User: The target is the Phage-Barnase-EndoU-ColicinE5/D-RelE like nuclease 3 domain-containing protein from Eubacterium.

Target sequence: MVVLGYISEEIINTLRLDLSPGAPIYIGESNIRHMKKSHPEDYKRYRHLLKEILNDPDYVGINPSDQSIEFVKEIQMEDEFIKVAVRVSRNGKHYARTLYKLNTRRTLNFIRDGKLLKIDRKH

Starting binder: QSIDEEELFFSEEELKLLKEASEMIKKLSRKELKELIKELSKNASPRTAKYIRKVKYKLKRGGKISGYISATAIRRIYKVLKEIYKKR

This is the structural model for those sequences.
């Protein structure tokens, strides 16, 4: 189990989360195994950005069906949006559970509709 | 089967390619930079083509090819640079 990043105060405020700033985001072997199995090509292409996506996302949101925190990075060179979904487990820890490429048009619609919220970059 | 943190970063090979590509771009003439932009924009979406035009100034000044690219893009950029350098 490894810490990939932290849920910043900015993200907490943007999403109105009931969390203390700096809550760690973990990844375990089962999470990596799931990412490799479910979206193998996306994992291969973007696994090196997991920490970057979690610590410096371009957009964030809440998935209403499972309450996961969605961290989205725009990869302008590829015209792609990459999501990492984070979920709290029973033990109160946050785990990165999925990594995959989003459909670009649908993602732009989510941004327009306020389902994904833009993060202004800052320290 | 513990998690190897190194798996979650660019490989040593990928980091080497990124560093070499950055140095190669810094040394391009204006004509060669135009060729790089043309090749990278080939079949690119309008959004990507606009981004590539914006990034060219940062790249020419010795800016990094940032970690905001796919592993496939790293190799594609390097391949195009090698072709440009062969024409010198």
């Amino acid at each position: 189990m490894v810490v990939l990043g932290y849920i910043s105060e900015e993200i907490i405020n943007t999403l109105r989360l009931d969390l203390s700033p700096g809550a760690p985001i973990y990844i375990g072997e089962s999470n990596i195994r799931h990412m490799k199995k479910s979206h193998p090509e996306d994992y291969k292409r973007y696994r090196h950005l997991l920490k970057e996506i979690l610590n410096d996302p371009d957009y964030v949101g809440i998935n209403p069906s499972d309450q996961s925190i969605e961290f989205v990075k725009e990869i302008q060179m590829e015209d792609e949006f990459i999501k990492v979904a984070v979920r709290v487990s029973r033990n109160g820890k946050h785990y990165a559970r999925t990594l995959y490429k989003l459909n670009t048009r649908r993602t732009l619609n989510f941004i327009r509709d306020g389902k994904l919220l833009k993060i202004d970059r800052k320290h | 089967q513990s998690i190897d943190e190194e798996e979650l970063f660019f490989s040593e090979e990928e980091l080497k390619l990124l560093k070499e590509a950055s140095e190669m771009i810094k040394k391009l003439s204006r004509k060669e930079l135009k060729e790089l932009i043309k090749e990278l924009s080939k079949n690119a979406s309008p959004r990507t083509a606009k981004y590539i035009r914006k990034v060219k100034y940062k790249l020419k000044r010795g800016g990094k090819i940032s970690g905001y690219i796919s592993a496939t893009a790293i190799r594609r950029i390097y391949k195009v640079l090698k072709e440009i350098y062969k024409k010198r």

Advisor: Every structure and binding effect discussed here is computed, not measured.

User: Binder Ile3 rests against target Met1, Val2, Ile27 through Glu29 and Ile32, while binder Arg47 salt-bridges target Glu74 and Asp79. Does the Ile3Glu, Arg47Gly mutant bind less well than the start?

Advisor: Yes, it is predicted to bind less well, with no reliable placement. Charging a hydrophobic contact or removing the salt bridges could each be responsible.

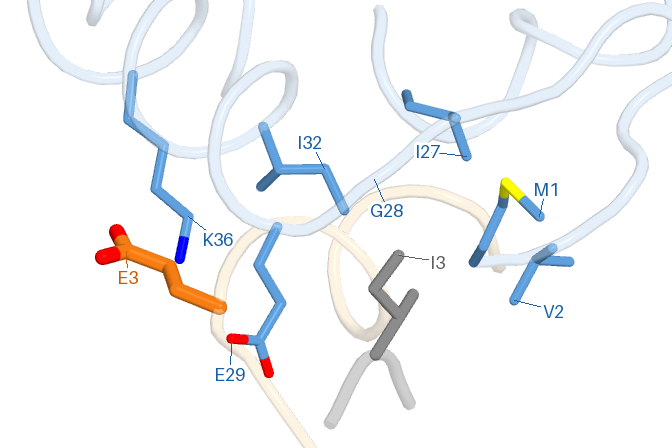
Ile3Glu is overlaid on the starting pose near target Val2 and Ile32, with the old side chain gray, the new orange and the target blue. Only one of the repeated predictions is pictured each time, with dashes for its possible hydrogen bonds; the description keeps to bonds found in a majority of the models.

User: Binder Ser45 hydrogen-bonds to target Asp79, and binder Arg76 salt-bridges target Glu78. How would you categorise Ser45Asp with Arg76Glu?

Advisor: Affinity-reducing, by prediction, and the docking becomes uncertain. Both mutations put acids beside target acids, which probably repel them.

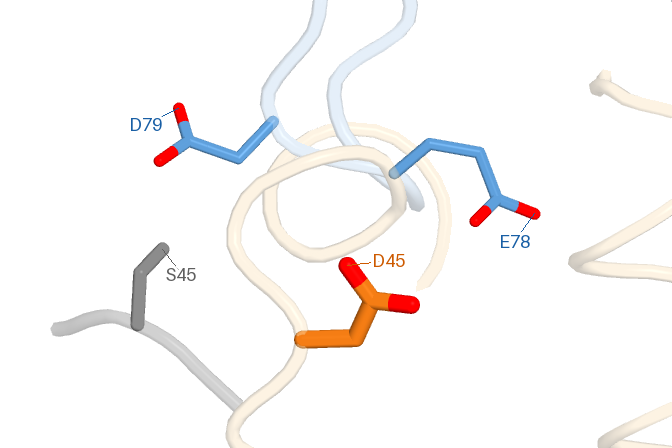
Ser45Asp is overlaid on the starting pose beside target Glu78 and Asp79.

User: Thr72, in binder helix 5, grazes target Arg45. Does Thr72Glu favour binding or disfavour it?

Advisor: It favours predicted binding and becomes the baseline. The longer, negative side chain salt-bridges Arg45, apparently outweighing binder Ser70's lost packing on that arginine.

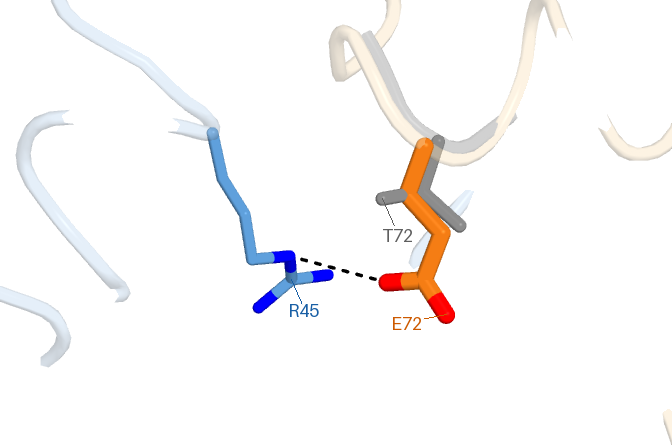
Thr72Glu is shown with target Arg45.

User: Binder Leu8 skims the target around Ile27 and Ile32, Tyr51 lies against target Gln76 and Met77, and Ala73 brushes target Glu78. Does combining Leu8Ala, Tyr51Ala and Ala73Ser weaken binding?

Advisor: Yes, in the model. Ser73 hydrogen-bonds to Glu78, but Ala51 keeps only Gln76, and the binder shifts, trading contacts elsewhere. Lost hydrophobic bulk may cost more than the new contacts repay.

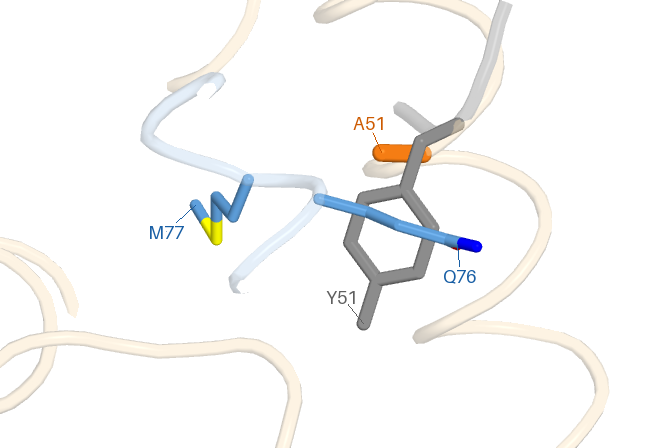
Tyr51Ala is shown with target Gln76 and Met77.

User: Binder loop residues Phe9 and Ile69 make backbone hydrogen bonds to target Arg47 and His48 respectively, and Ile69 also touches target Met77. Which category fits Phe9Leu with Ile69Val?

Advisor: Affinity-reducing, as computed, with no dependable pose. Both replacements could still make backbone bonds, so the contacts offer no clear explanation.

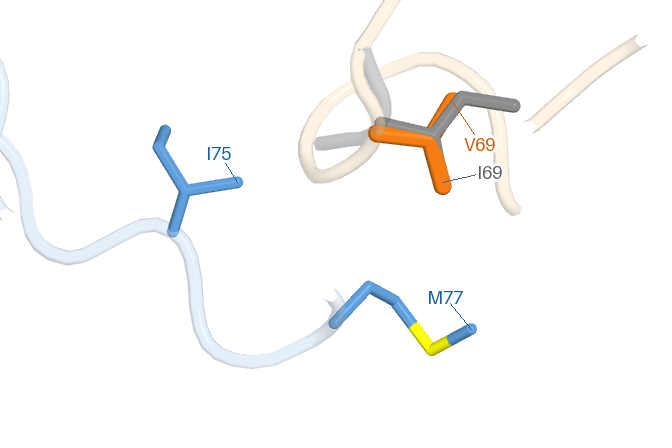
Ile69Val is shown with target Ile75 and Met77.

User: Do Leu8Pro, Ser70Tyr and Glu72Tyr together help or hinder? Binder Leu8 touches the target lightly, Ser70 contacts target Tyr46 and hydrogen-bonds to Glu78, and Glu72 pairs with target Arg45.

Advisor: They greatly hinder predicted binding, and no convincing complex emerges. Proline may distort helix 1, while the tyrosines could crowd the interface and forfeit the salt bridge.

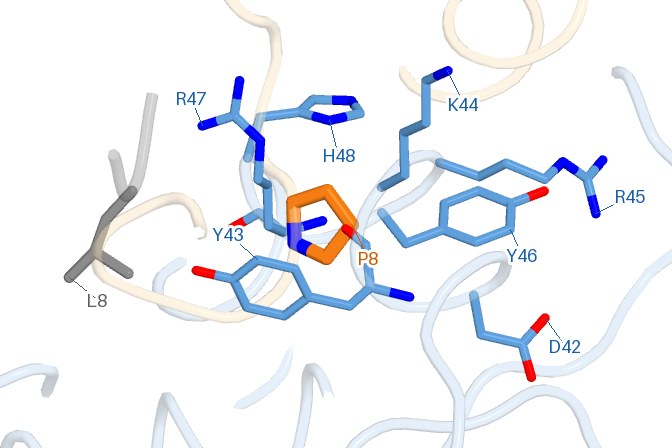
Leu8Pro is overlaid on the baseline pose near target Tyr43, Arg47 and His48.

User: Ile52, in binder helix 4, sits against target Met77. Does the Ile52Phe mutant bind less well than the baseline?

Advisor: Yes, less well by prediction. Phenylalanine still meets Met77, and binder Glu5 gains a salt bridge to target Lys51, so the contacts don't explain it. Perhaps the ring fits less comfortably.

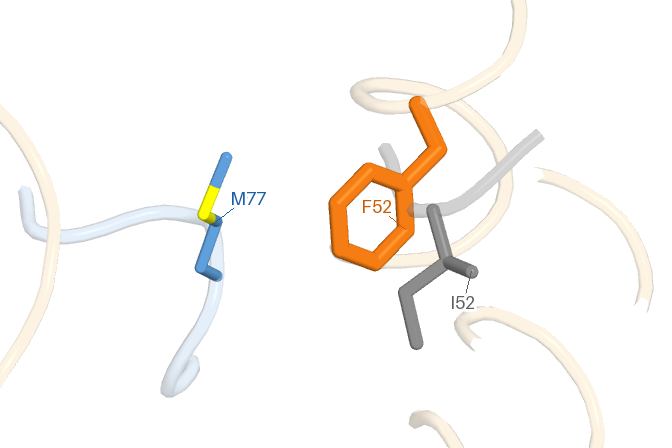
Ile52Phe is shown with target Met77.

User: Binder Glu6 just reaches target Arg47, and Tyr51 covers target Gln76 and Met77. How does Glu6Phe with Tyr51Glu classify?

Advisor: As strongly affinity-reducing in the model, with the placement unresolved. Exchanging an aromatic ring for a charge beside methionine is a plausible cause, though Glu6Phe may contribute.

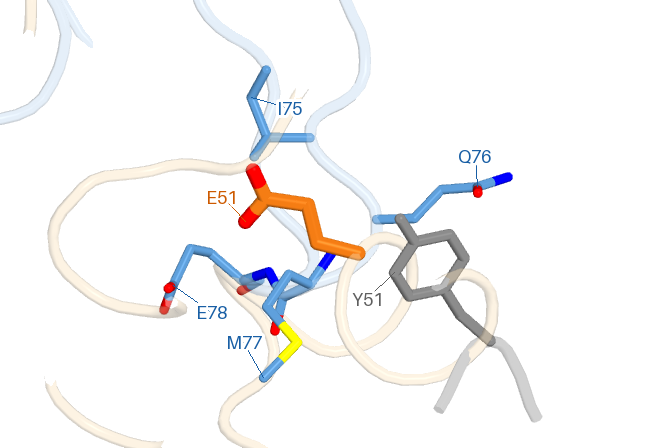
Tyr51Glu is overlaid on the baseline pose near target Gln76, Met77 and Glu78.

User: Phe10, in a binder loop, leans on target His48. Is Phe10Leu favourable or unfavourable?

Advisor: Favourable for predicted binding, so it joins Thr72Glu in the baseline. Leucine keeps the His48 contact, and binder Ser70 again touches target Arg45. The smaller hydrophobe may let the surfaces settle together.

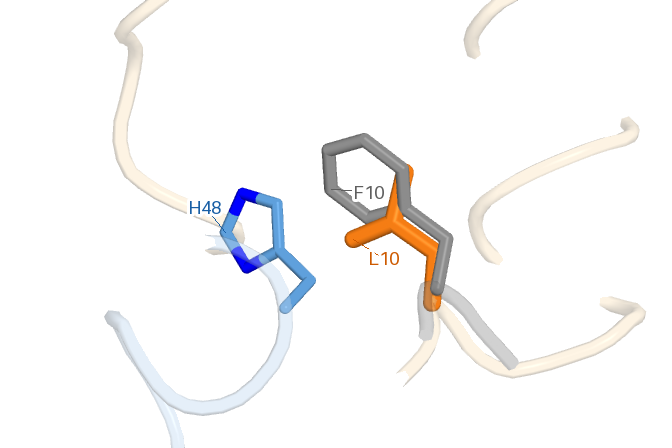
Phe10Leu is shown with target His48.

User: Binder Asp4 has no lasting target contact, and loop residue Gly67 grazes target Leu49. Does the Asp4Glu, Gly67Val mutant bind less well?

Advisor: Yes, far less well as modelled, with no trustworthy pose. The loop may need glycine's small size or flexibility, but neither mutation is isolated.

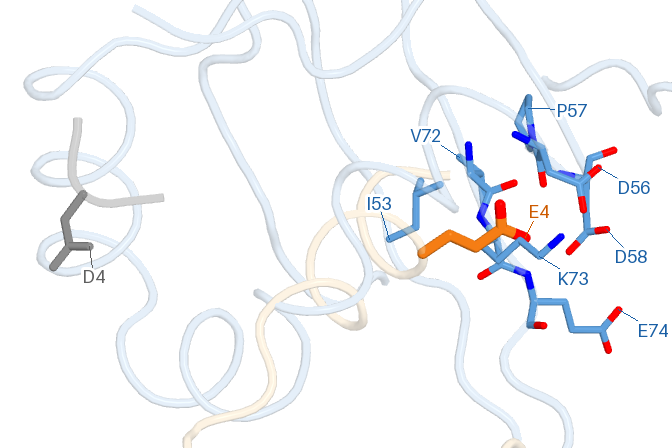
Asp4Glu is overlaid on the baseline pose, with target Asp56, Asp58 and Lys73 drawn.

User: Binder Leu10 touches target His48, and Tyr51 meets target Gln76 and Met77. How would you categorise Leu10His with Tyr51Gln?

Advisor: Strongly affinity-reducing, by prediction, and the binding mode is unclear. Both packing residues become more polar, which probably makes them less favourable to bury.

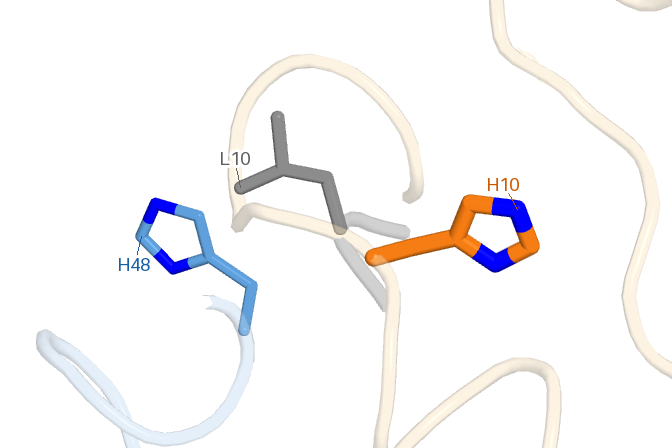
Leu10His is shown with target His48.

User: Binder loop residue Ser45 nestles against target Asp79 and hydrogen-bonds to it. Does Ser45Thr favour binding or disfavour it?

Advisor: It heavily disfavours computed binding, leaving no credible docking. Threonine retains a hydroxyl, so its extra methyl may crowd the site or reshape the loop.

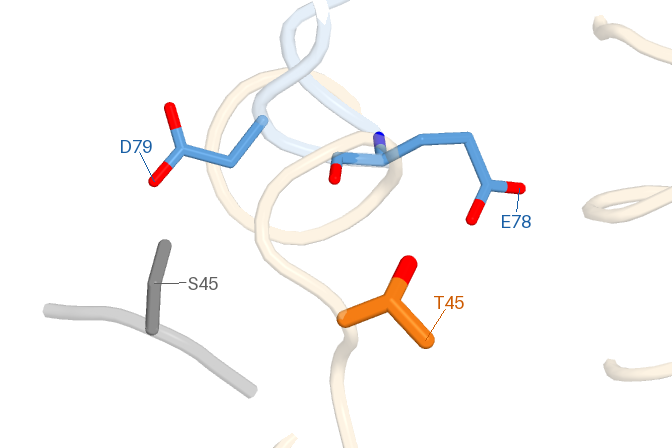
Ser45Thr is overlaid on the baseline pose beside target Glu78 and Asp79.

User: Arg76, in binder helix 5, pairs with target Glu78. Does Arg76Ser weaken binding?

Advisor: Yes, predicted binding is far weaker, and the pose is uncertain. Losing positive charge near this acidic target loop is a likely reason.

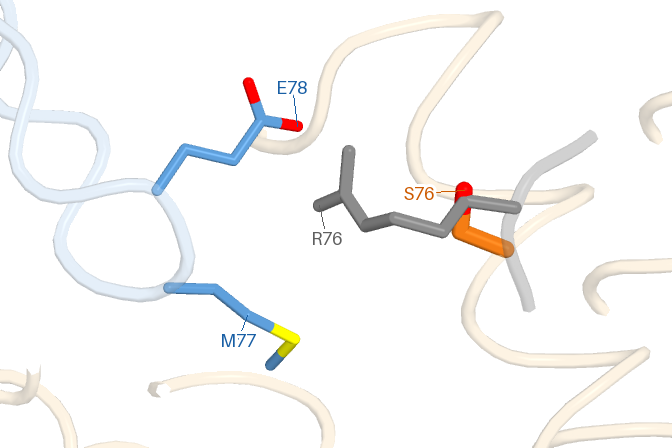
Arg76Ser is shown with target Met77 and Glu78.

User: Glu14, in binder helix 2, only brushes target Arg47. Is Glu14Asn affinity-enhancing, reducing or neutral?

Advisor: Sharply reducing, as computed. Asparagine finds no stable partner, and the binder loses Phe9's backbone bond to target Arg47, Ser70's packing on target Glu78 and Ala71's on target Arg45. Glutamate's attraction to Arg47 may steady the wider interface.

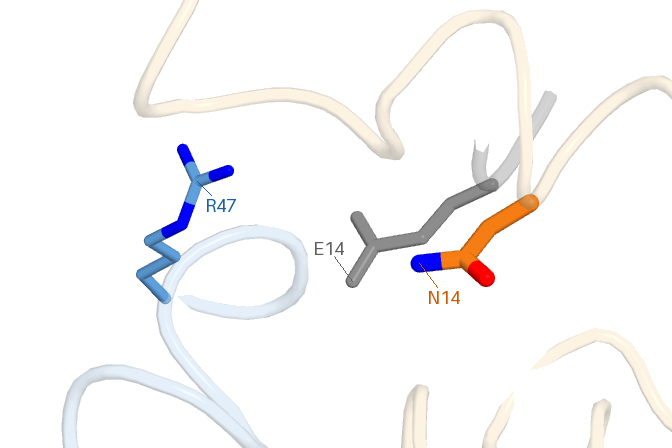
Glu14Asn is shown with target Arg47.

User: Binder Asp4 lacks a steady partner, while Ile52 touches target Met77. Does Asp4Glu with Ile52Phe help or hinder?

Advisor: It hinders predicted binding. Glu4 hydrogen-bonds to the target backbone at Met1 and Glu29 and touches Ile32, but approaches Glu29's negative charge, and binder Ile3 loses some packing. Phe52 stays on Met77 and, having been unfavourable alone, may account for the decline.

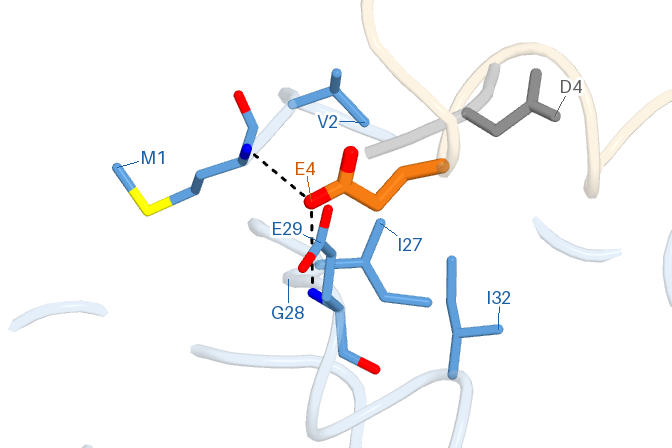
Asp4Glu is shown with target Met1, Glu29 and Ile32.

User: Thr48, in binder helix 4, hydrogen-bonds to the target backbone at Gln76 and Asp79 and touches Met77. Binder Arg76 salt-bridges target Glu78. Does the Thr48Ala, Arg76Lys mutant bind less well?

Advisor: No, it is predicted to bind better, and both mutations enter the baseline. Ala48 rests on Glu78, binder Ser70 swaps its packing there for a backbone hydrogen bond, and Lys76 has no persistent contact. Alanine may ease the fit while lysine preserves a useful charge, but their effects aren't separated.

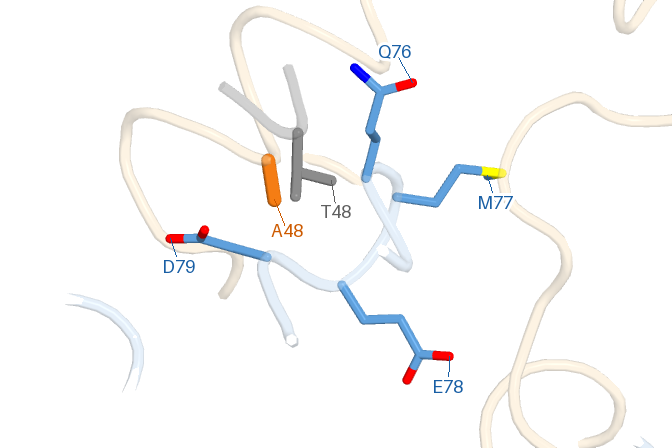
Thr48Ala is shown with target Gln76 through Asp79.

User: Neither Asp4 nor loop residue Ala44 of the binder steadily touches the target. Which category fits Asp4Glu with Ala44Phe?

Advisor: Strongly affinity-reducing in the model. Glu4 grazes target Ile32, and Phe44 presses on target Met77 and Glu78. Binder Ser45 loses its bond to target Asp79, and Ala48 leaves Glu78, suggesting that the ring displaces more useful contacts.

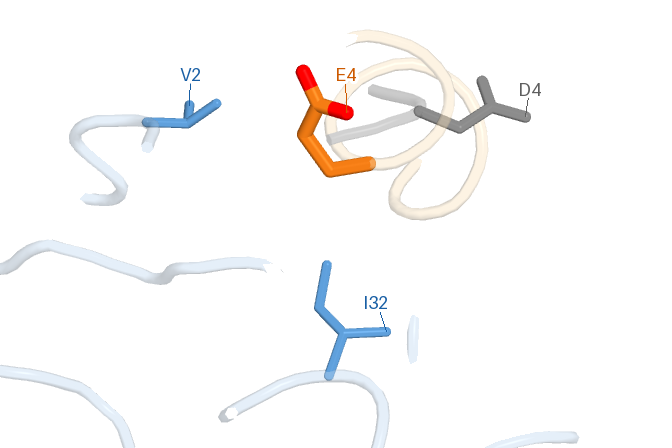
Asp4Glu is shown with target Val2 and Ile32.

User: Do Asp4Glu, Phe9Ser and Ile69Pro together favour binding or disfavour it? Binder Asp4 is unengaged, Phe9 has its backbone bond to target Arg47, and Ile69 has one to target His48 while touching Met77.

Advisor: They favour predicted binding, and all are kept. Ser9 and Pro69 retain the backbone bonds, though Pro69 gives up Met77. Glu4 hydrogen-bonds to target Met1's backbone and lies against Val2, Gly28, Ile32 and the like-charged Glu29. Binder Glu7 and Leu8 gain packing on target Ile32, and Leu8 on Ile27 too. Helix 1 may sit more snugly, but no single mutation can take the credit.

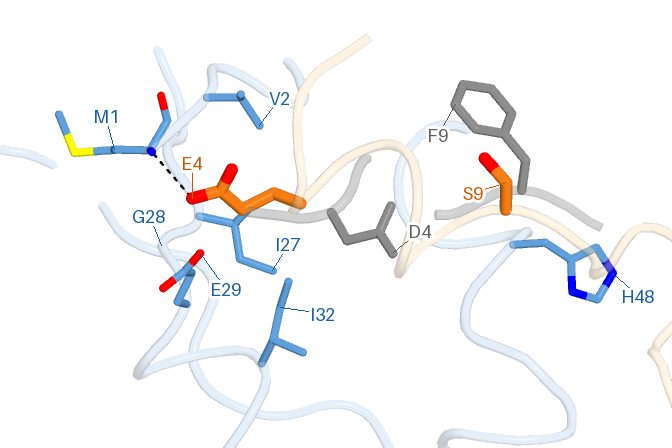
Asp4Glu and Phe9Ser are shown with target Met1, Glu29, Ile32 and His48.

User: Which design is best overall?

Advisor: The one carrying Asp4Glu, Phe9Ser, Phe10Leu, Thr48Ala, Ile69Pro, Thr72Glu and Arg76Lys. It is predicted to bind far better than the start, with a confidently modelled interface.

Final binder: QSIEEEELSLSEEELKLLKEASEMIKKLSRKELKELIKELSKNASPRAAKYIRKVKYKLKRGGKISGYPSAEAIRKIYKVLKEIYKKR

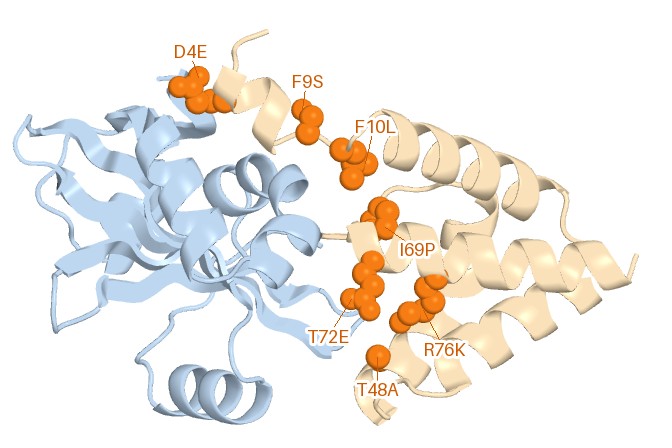
The final complex shows the target in pale blue, the binder in pale orange and the mutated side chains as orange spheres.

User: What does this target want from a binder?

Advisor: The predictions favour matching charges. Binder Glu7, Glu14 and Glu72 meet target Lys36, Arg47 and Arg45 respectively, while binder Arg47 meets target Glu74 and Asp79. Near that acidic patch, the binder fares best with serine at 45 and, apparently, a positive residue at 76.

They also favour well-fitted packing: binder Leu8 on target Ile27 and Ile32, Leu10 on target His48, and Tyr51 and Ile52 on target Met77. Binder positions 9, 69 and 71 supply backbone hydrogen bonds. Binder Glu4, Ser9, Ala48, Pro69 and Lys76 are supported only in combination, and Glu4 also appears in losing mutants.

In the binder, the predictions argue against threonine at 45, phenylalanine at 52, and removing the charge at 14 or 76. Less directly, combined mutations suggest avoiding acids facing target Glu78 and Asp79, added bulk at binder positions 44 and 67, and replacing Tyr51 with a small or polar residue.